The starting design is a nanobody directed at the ferredoxin-type protein NapF from Caenispirillum.

Target: MSGSPSLGRRRLLGLRKPDTPPPLRPPWAREDDIADRCTRCGDCLTACPEGILKVGTGGFPEVDFRNGSGECTFCGDCATACSKGVFAAPDPDSAATPPFAALVSIGASCLAEAGVMCQSCGDACPERAIRFALVRGGAPRPSLDLDACTACGACVSVCPADAIAIHPLEGAPA

Starting nanobody: QVQLQESGGGLVQAGGSLRLSCAASGSITYNTPMGWYRQAPGKQREFVAISILLLTDYAGSVKGRFTISRDNAKNTVYLQMNSLEPEDTAVYYCNVEKSLTDYWGQGTQVTVSA

Modelled complex:
């Protein structure tokens, strides 16, 4: 038990529960470059074809997956529209610059965890990263395949219990 | 579906260093959980290090001496082991989680002599 992969994963993921979660920035945006270079011009918001960006705290751009189409398609248009150097170059295959450095979690308010039949998040997931396991006497429970998950947000707006959160990893401990 | 090939183990004197490598079949991303575990003779397998996204974590007994890193373009995870002690003697196993399934390598022996 002490050496199982699920224990190591749970240990690492359990360290990511801040009291006030930081905002989620547009994909490939660099948090330091937001503070240092963003002029709050709104060009990234206008450029997003999915309509998921909003004016956030301080006038800076944030993602709200309850807006527009509710998901990021990783097109890079927000990054291309920015002339201020806030974004890394969009490269969905780059291991060094993930679009979102963020953890996705399915919380305790999940209806399936309370025994209610619900698979809305699995149905919405374009990567099929959410699978449902049968449990004795209850509704199938969701498991998130971290390998397949892109943090695109498609599952967030479809959750009837608002149980899905995306946690930016700003300043995560080593 | 996923095959793991470990290398880099061997015999080293206390205070020495080794670098373990684990090559995975198929593509991995920054999302793919990858880690190192070890098992000494007569003991349970124990956690050593894990890398998920841009995060890493370590067992307390190795923190500050071991460093996990990854090269996703090469589908490879590494464990740099410095300041080795005899208590680090074990078979070291690479782990990858894909499709909610844990895959394990065959293990590589690390032996640290006093």
């Amino acid at each position: 038990m002490s050496g199982s992969p699920s224990l190591g994963r749970r240990r690492l993921l359990g360290l990511r529960k801040p009291d006030t979660p930081p905002p989620l920035r547009p994909p490939w945006a660099r948090e330091d470059d937001i503070a240092d270079r963003c002029t709050r011009c709104g060009d990234c918001l206008t450029a997003c074809p999915e309509g998921i960006l909003k004016v956030g705290t301080g006038g800076f751009p944030e993602v709200d997956f309850r807006n527009g189409s509710g998901e990021c398609t990783f097109c890079g248009d927000c990054a291309t529209a920015c002339s201020k150097g806030v974004f890394a170059a969009p490269d969905p295959d780059s291991a060094a610059t993930p679009p979102f450095a963020a953890l996705v979690s399915i919380g305790a308010s999940c209806l399936a965890e309370a025994g209610v039949m619900c698979q809305s998040c699995g149905d919405a997931c374009p990567e099929r990263a959410i699978r449902f396991a049968l449990v004795r006497g209850g509704a199938p429970r969701p498991s998130l395949d971290l390998d397949a998950c892109t943090a695109c947000g498609a599952c967030v707006s479809v959750c009837p219990a608002d149980a899905i959160a995306i946690h930016p990893l700003e300043g995560a401990p080593a | 579906q996923v095959q793991l090939q470990e290398s880099g183990g061997g015999l080293v004197q206390a205070g020495g260093s080794l670098r373990l490598s684990c090559a995975a079949s198929g593509s991995i991303t920054y999302n793919t959980p990858m880690g190192w575990y070890r098992q000494a003779p007569g003991k349970q397998r124990e956690f050593v290090a894990i890398s998920i996204l841009l995060l890493t974590d370590y067992a307390g007994s190795v923190k500050g001496r071991f460093t996990i890193s990854r090269d996703n373009a090469k589908n490879t995870v590494y464990l740099q082991m410095n300041s080795l002690e005899p208590e680090d003697t074990a078979v070291y196993y690479c782990n990858v989680e894909k499709s909610l399934t844990d895959y394990w390598g065959q293990g590589t022996q690390v032996t640290v002599s006093a």

Residues are numbered sequentially along each chain, without an antibody numbering scheme. The nanobody's CDR1 lies against the target's Ala95 to Pro99 loop and Asp147. CDR2 covers an N-terminal helix carrying Arg9, Arg11 and Leu12, and reaches the strand at Ala102 and Leu103. CDR3 meets target Arg9, Arg131, Asp145 and Asp147.

All structures and binding effects here come from computational prediction, not laboratory measurement. Each design edits the incumbent, the best design so far, and is compared with it.

## Design 1: Ser99 to Ile

The binder's Ser99, in CDR3, hydrogen-bonds through its backbone to target Asp145. With Ile there, predicted binding drops sharply.

No reliable bound arrangement emerges, so there are no new contacts to inspect. A branched, greasy side chain may fit poorly beside this charged patch.

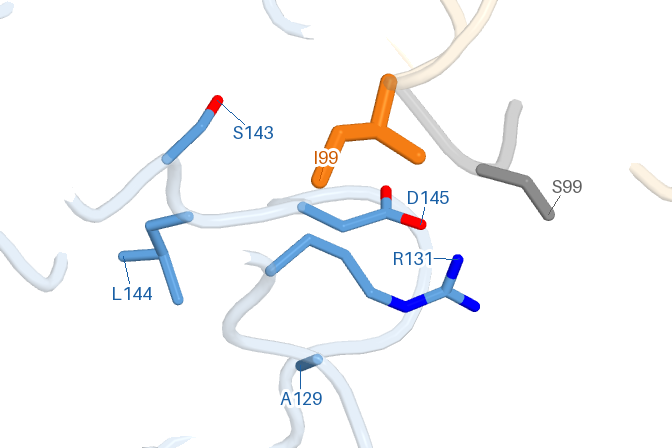
Ser99 to Ile near target Arg131 and Asp145, with the old side chain gray, the new one orange and target residues blue. Only one of the repeated predictions is pictured each time, with dashes for its possible hydrogen bonds; the text follows the consensus of the predictions, so the two can differ.

## Design 2: Pro33 to Leu

Pro33, in the binder's CDR1, rests against target Leu146. With Leu in place, modelled binding is much stronger than the incumbent's.

Leu33 sits against Gly8 and Arg9 of the target helix, and the binder's Ile50, Ile52 and Leu53 gain contacts while a few others disappear. The longer side chain probably fills space that proline cannot reach. This design becomes the incumbent.

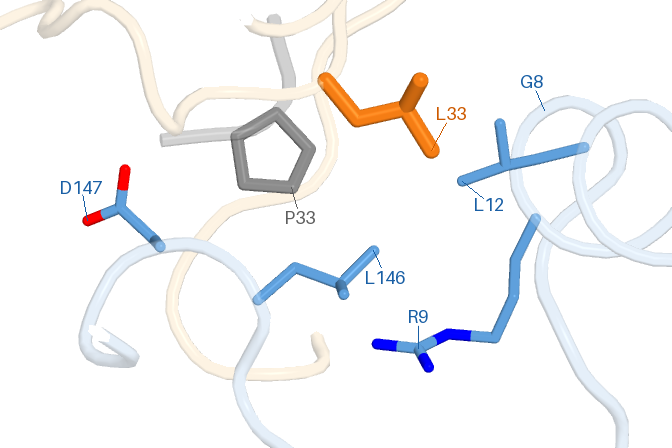
Pro33 to Leu, with target Gly8, Arg9 and Leu146.

## Design 3: Leu33 to Val

This edit shortens the binder side chain lying against target Gly8 and Arg9. Against the incumbent, the Val variant loses heavily on predicted affinity.

Val33 only grazes target Gly8 and Leu146, and the binder's Tyr37 loses its hydrogen bond to the Gly8 backbone. Valine and proline are both compact, which suggests that reach matters here. Leu33 stays.

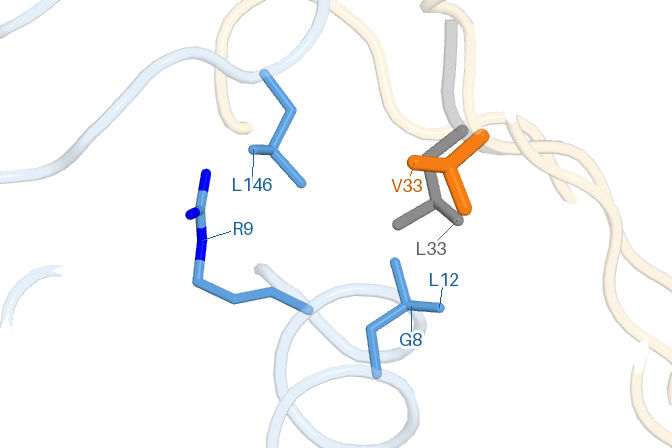
Leu33 to Val, with target Gly8, Arg9 and Leu146.

## Design 4: Asn31 to Tyr, Ser99 to Tyr

The binder's Asn31, in CDR1, touches target Asp147 and hydrogen-bonds to the Cys149 backbone, while Ser99 now just brushes target Arg131 and Asp145. Together, the edits greatly loosen predicted binding.

Tyr31 bonds to the backbone of target Phe100 instead, and Tyr99 hardly meets Asp145. Losing the asparagine's contacts may be costly, but either ring could be responsible. Neither is kept.

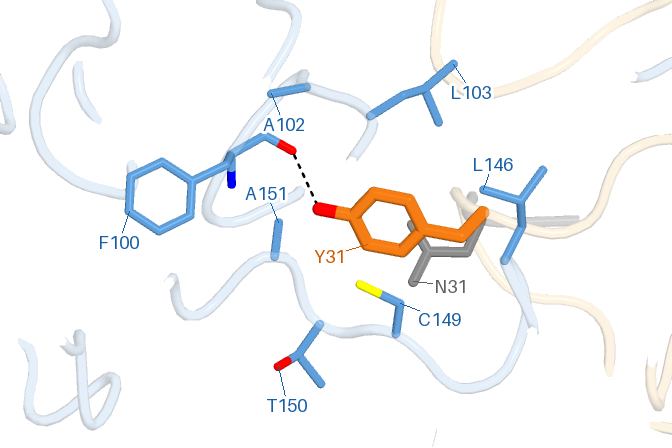
Asn31 to Tyr, with target Phe100, Leu146 and Cys149.

## Design 5: Thr29 to Asn, Asp57 to Lys

Thr29, in the binder's CDR1, skims target Asp147. Asp57, in CDR2, forms a salt bridge with target Arg11 and leans on Leu15. With both edits, predicted binding stays put.

Asn29 settles against target Ala95, and Lys57 hydrogen-bonds to the Arg11 backbone. These contacts may offset the lost salt bridge, though the pairing hides each edit's effect. The incumbent stands.

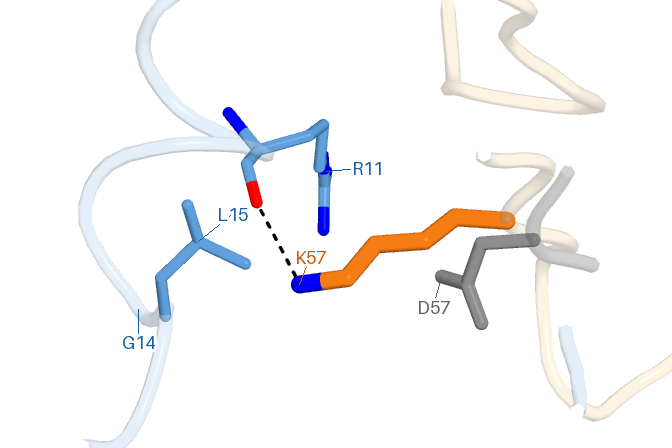
Asp57 to Lys, with target Arg11 and Leu15.

## Design 6: Lys98 to Ile

The binder's Lys98, in CDR3, lies against target Asp147 and forms a salt bridge with it. With Ile in place, computed binding is about the same.

Ile98 makes only glancing contact. The binder's Thr32 loses its hydrogen bond to Asp147, but the Ser99 backbone gains one. The salt bridge seems dispensable, perhaps because the aspartate finds another partner. Lys98 is retained.

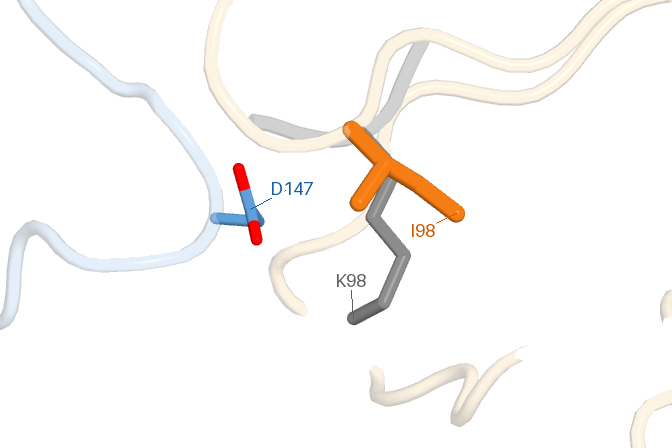
Lys98 to Ile, with target Asp147.

## Design 7: Tyr30 to Glu

Tyr30, in the binder's CDR1, nestles against target Ala95, Pro98 and Pro99. The Glu variant falls far behind the incumbent on predicted affinity.

Glu30 finds no stable contact and the nanobody shifts, picking up target Arg40 while CDR1 loses its bonds to Asp147 and Cys149. Aromatic rings stack well on prolines, so the tyrosine likely anchors the loop in a way a carboxylate cannot. The edit is dropped.

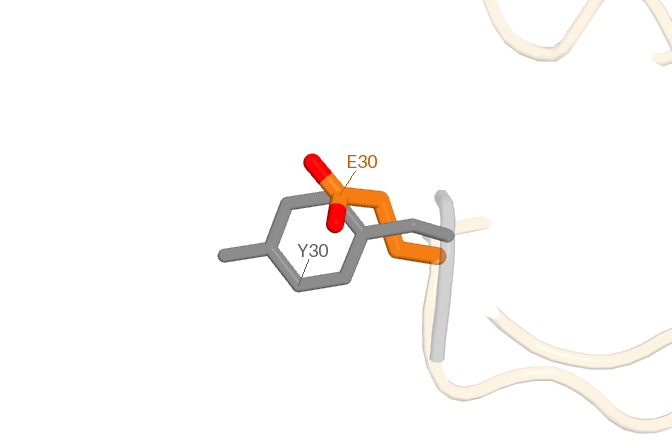
Tyr30 to Glu, with the old binder laid onto the new pose and no target residue close enough to draw.

## Design 8: Ile50 to Leu

The binder's Ile50, in CDR2, contacts Arg11 and Leu12 on the target helix. The edit preserves predicted binding.

Leu50 keeps the Arg11 contact and gives up Leu12. A similarly sized hydrophobic side chain apparently serves equally well, and the incumbent is unchanged.

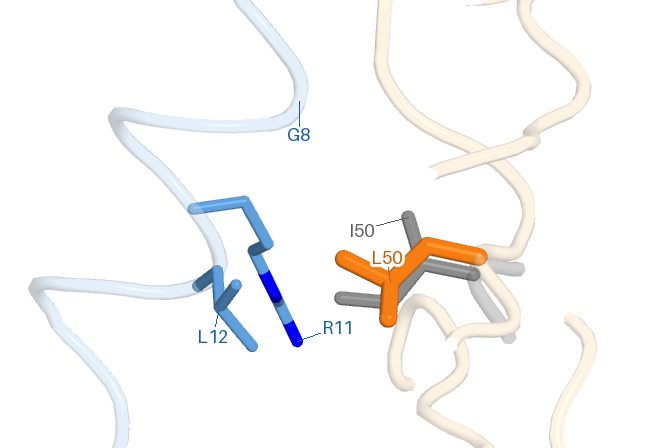
Ile50 to Leu, with target Gly8, Arg11 and Leu12.

## Design 9: Thr32 to Gly

Thr32, in the binder's CDR1, hydrogen-bonds to target Asp147. With glycine there, predicted binding goes down.

Gly32 scarcely reaches Asp147, and the binder's Lys98 loses close contact with it, although Thr29 gains hydrogen bonds there. Design 6 lost the Thr32 bond without harm, so glycine's added flexibility may be part of the cost. Thr32 stays.

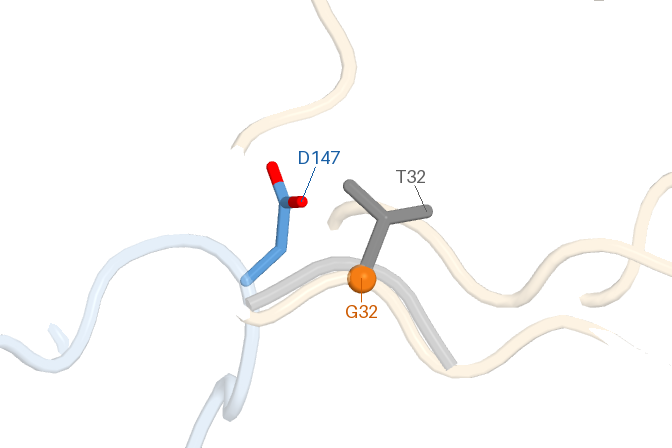
Thr32 to Gly, with target Asp147.

## Design 10: Leu54 to Thr

The binder's Leu54, in CDR2, rests on target Ala101. With Thr in place, modelled binding is stronger.

Thr54 touches the same alanine, and the binder's Tyr30 gains a backbone-to-backbone hydrogen bond with target Ala95. The smaller residue may let the nanobody seat better, though its own contacts do not explain the gain. This is the new incumbent.

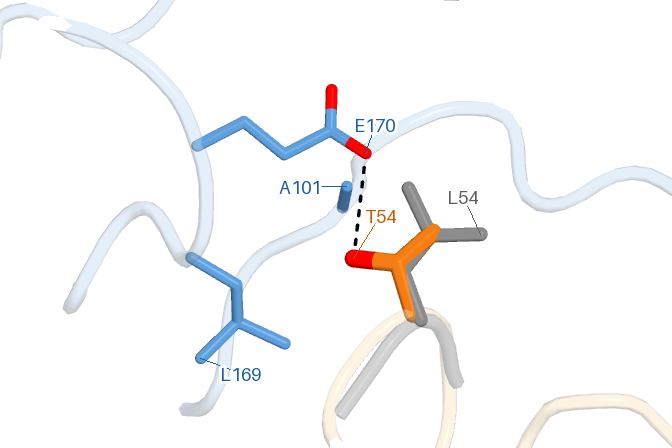
Leu54 to Thr, with target Ala101, Leu169 and Glu170.

## Design 11: Thr29 to Lys, Leu53 to Asn

The binder's Thr29 now lies against target Ala95, while Leu53, in CDR2, contacts target Pro98, Leu103 and Leu169. Against the incumbent, the double variant wins on predicted affinity.

Lys29 forms a salt bridge with target Asp147. Asn53 fits among target Pro98, Ala101 and Leu169 and hydrogen-bonds to the backbones of Phe100 and Ala102, something leucine's side chain cannot do. Both changes plausibly help, but neither is tested alone. Both carry forward.

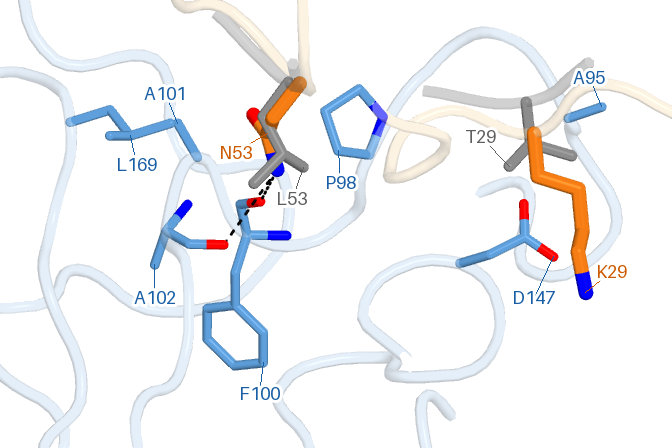
Leu53 to Asn and Thr29 to Lys, with target Phe100, Ala102 and Asp147.

## Design 12: Asn53 to Lys, Asp57 to Gly

These CDR2 edits replace the binder's Asn53, bonded to the target backbone at Phe100 and Ala102, and Asp57, paired with target Arg11. They loosen predicted binding severely.

The prediction yields no trustworthy placement. Lysine may be too long and charged for the niche at 53, and glycine removes a salt bridge, but their effects cannot be separated. Both are discarded.

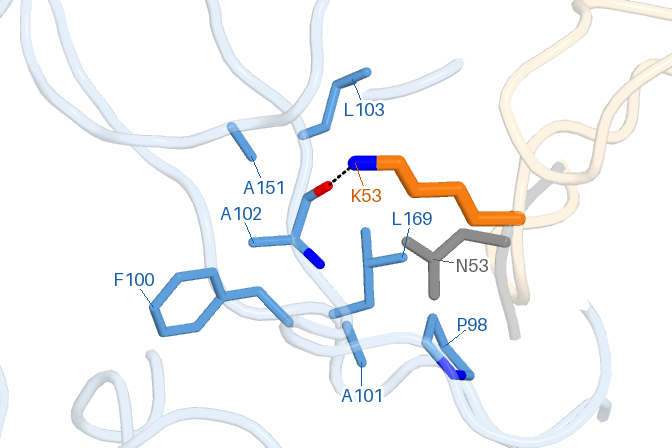
Asn53 to Lys, with target Pro98, Phe100, Ala102 and Leu169.

## Design 13: Ile50 to Leu

This edit returns on the current incumbent, where the binder's Ile50 still touches target Arg11 and Leu12. Predicted binding holds level.

Leu50 again contacts only Arg11, suggesting that the Leu12 contact adds little from this position. Ile50 remains.

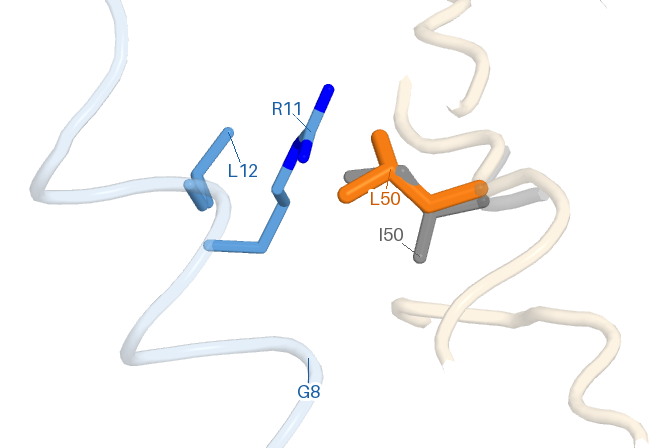
Ile50 to Leu, with target Gly8, Arg11 and Leu12.

## Design 14: Asp57 to Trp

The binder's Asp57 pairs with target Arg11 and touches Leu15. With Trp in place, computed binding is weaker.

Trp57 keeps the Leu15 contact, but the salt bridge goes, as does the backbone hydrogen bond from the binder's Tyr58 to Arg11. Design 5 lost both and held level, but its lysine made a replacement bond to Arg11. Tryptophan makes none, which may explain the difference. Asp57 stays.

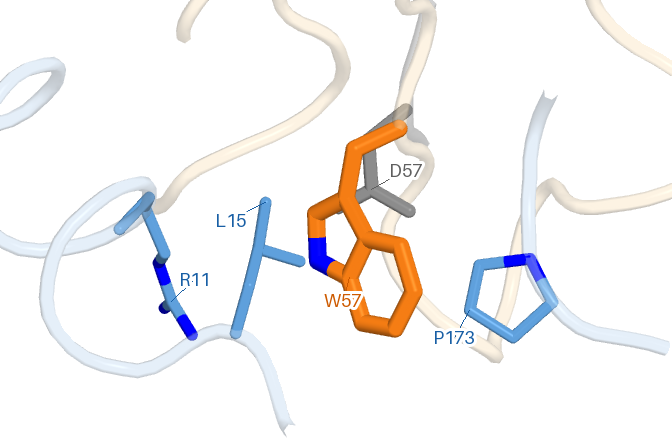
Asp57 to Trp, with target Arg11, Leu15 and Pro173.

## Design 15: Asp102 to Ser

Asp102, in the binder's CDR3, sits against target Ser6. The Ser variant ties with the incumbent on predicted affinity.

Ser102 makes only faint contact with Ser6, and the binder's Ser99 loses its backbone bond to target Asp145. Neither contact seems to contribute much, and the edit is not adopted.

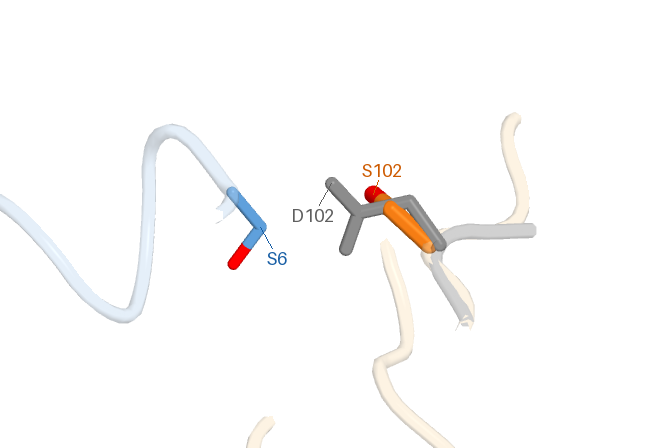
Asp102 to Ser, with target Ser6.

## What this target wants

The best design is design 11, which carries Thr29 to Lys, Pro33 to Leu, Leu53 to Asn and Leu54 to Thr. It is predicted to bind far better than the start, with a confidently modelled interface.

Final nanobody: QVQLQESGGGLVQAGGSLRLSCAASGSIKYNTLMGWYRQAPGKQREFVAISINTLTDYAGSVKGRFTISRDNAKNTVYLQMNSLEPEDTAVYYCNVEKSLTDYWGQGTQVTVSA

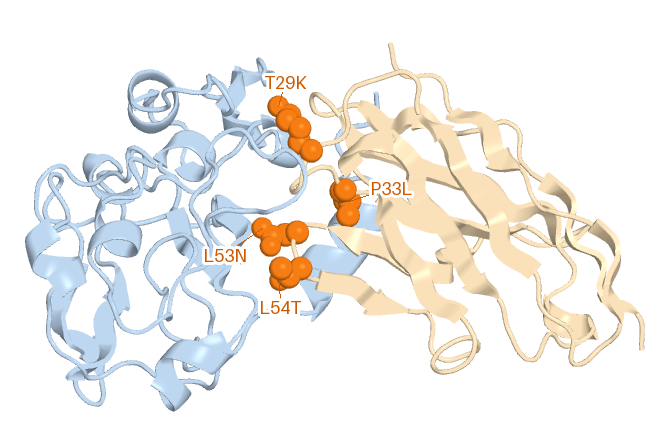
The final complex, with the target pale blue, the binder pale orange and side chains that differ from the start as orange spheres.

The predictions favor two nonpolar anchors in CDR1: an aromatic ring at binder position 30 against target Pro98 and Pro99, and leucine at 33, long enough to reach target Gly8 and Arg9. Around target Asp147 and Cys149, they favor keeping the binder's polar Asn31 and Thr32. Lys29 adds a salt bridge there, though its benefit is seen only together with Asn53.

In CDR2, the predictions favor small polar residues facing the target's Phe100 to Ala102 stretch, with Asn53 bonding to the backbone and Thr54 beside it. Position 57 appears to need a polar partner for target Arg11. Position 50 accepts Ile or Leu, and the charges at binder positions 98 and 102 look optional.

The predictions argue against glutamate at binder position 30, glycine at 32, a short side chain at 33, tryptophan at 57 and isoleucine at 99. Tyrosines at 31 and 99, and Lys53 with Gly57, are also disfavored, although that evidence comes only from pairs.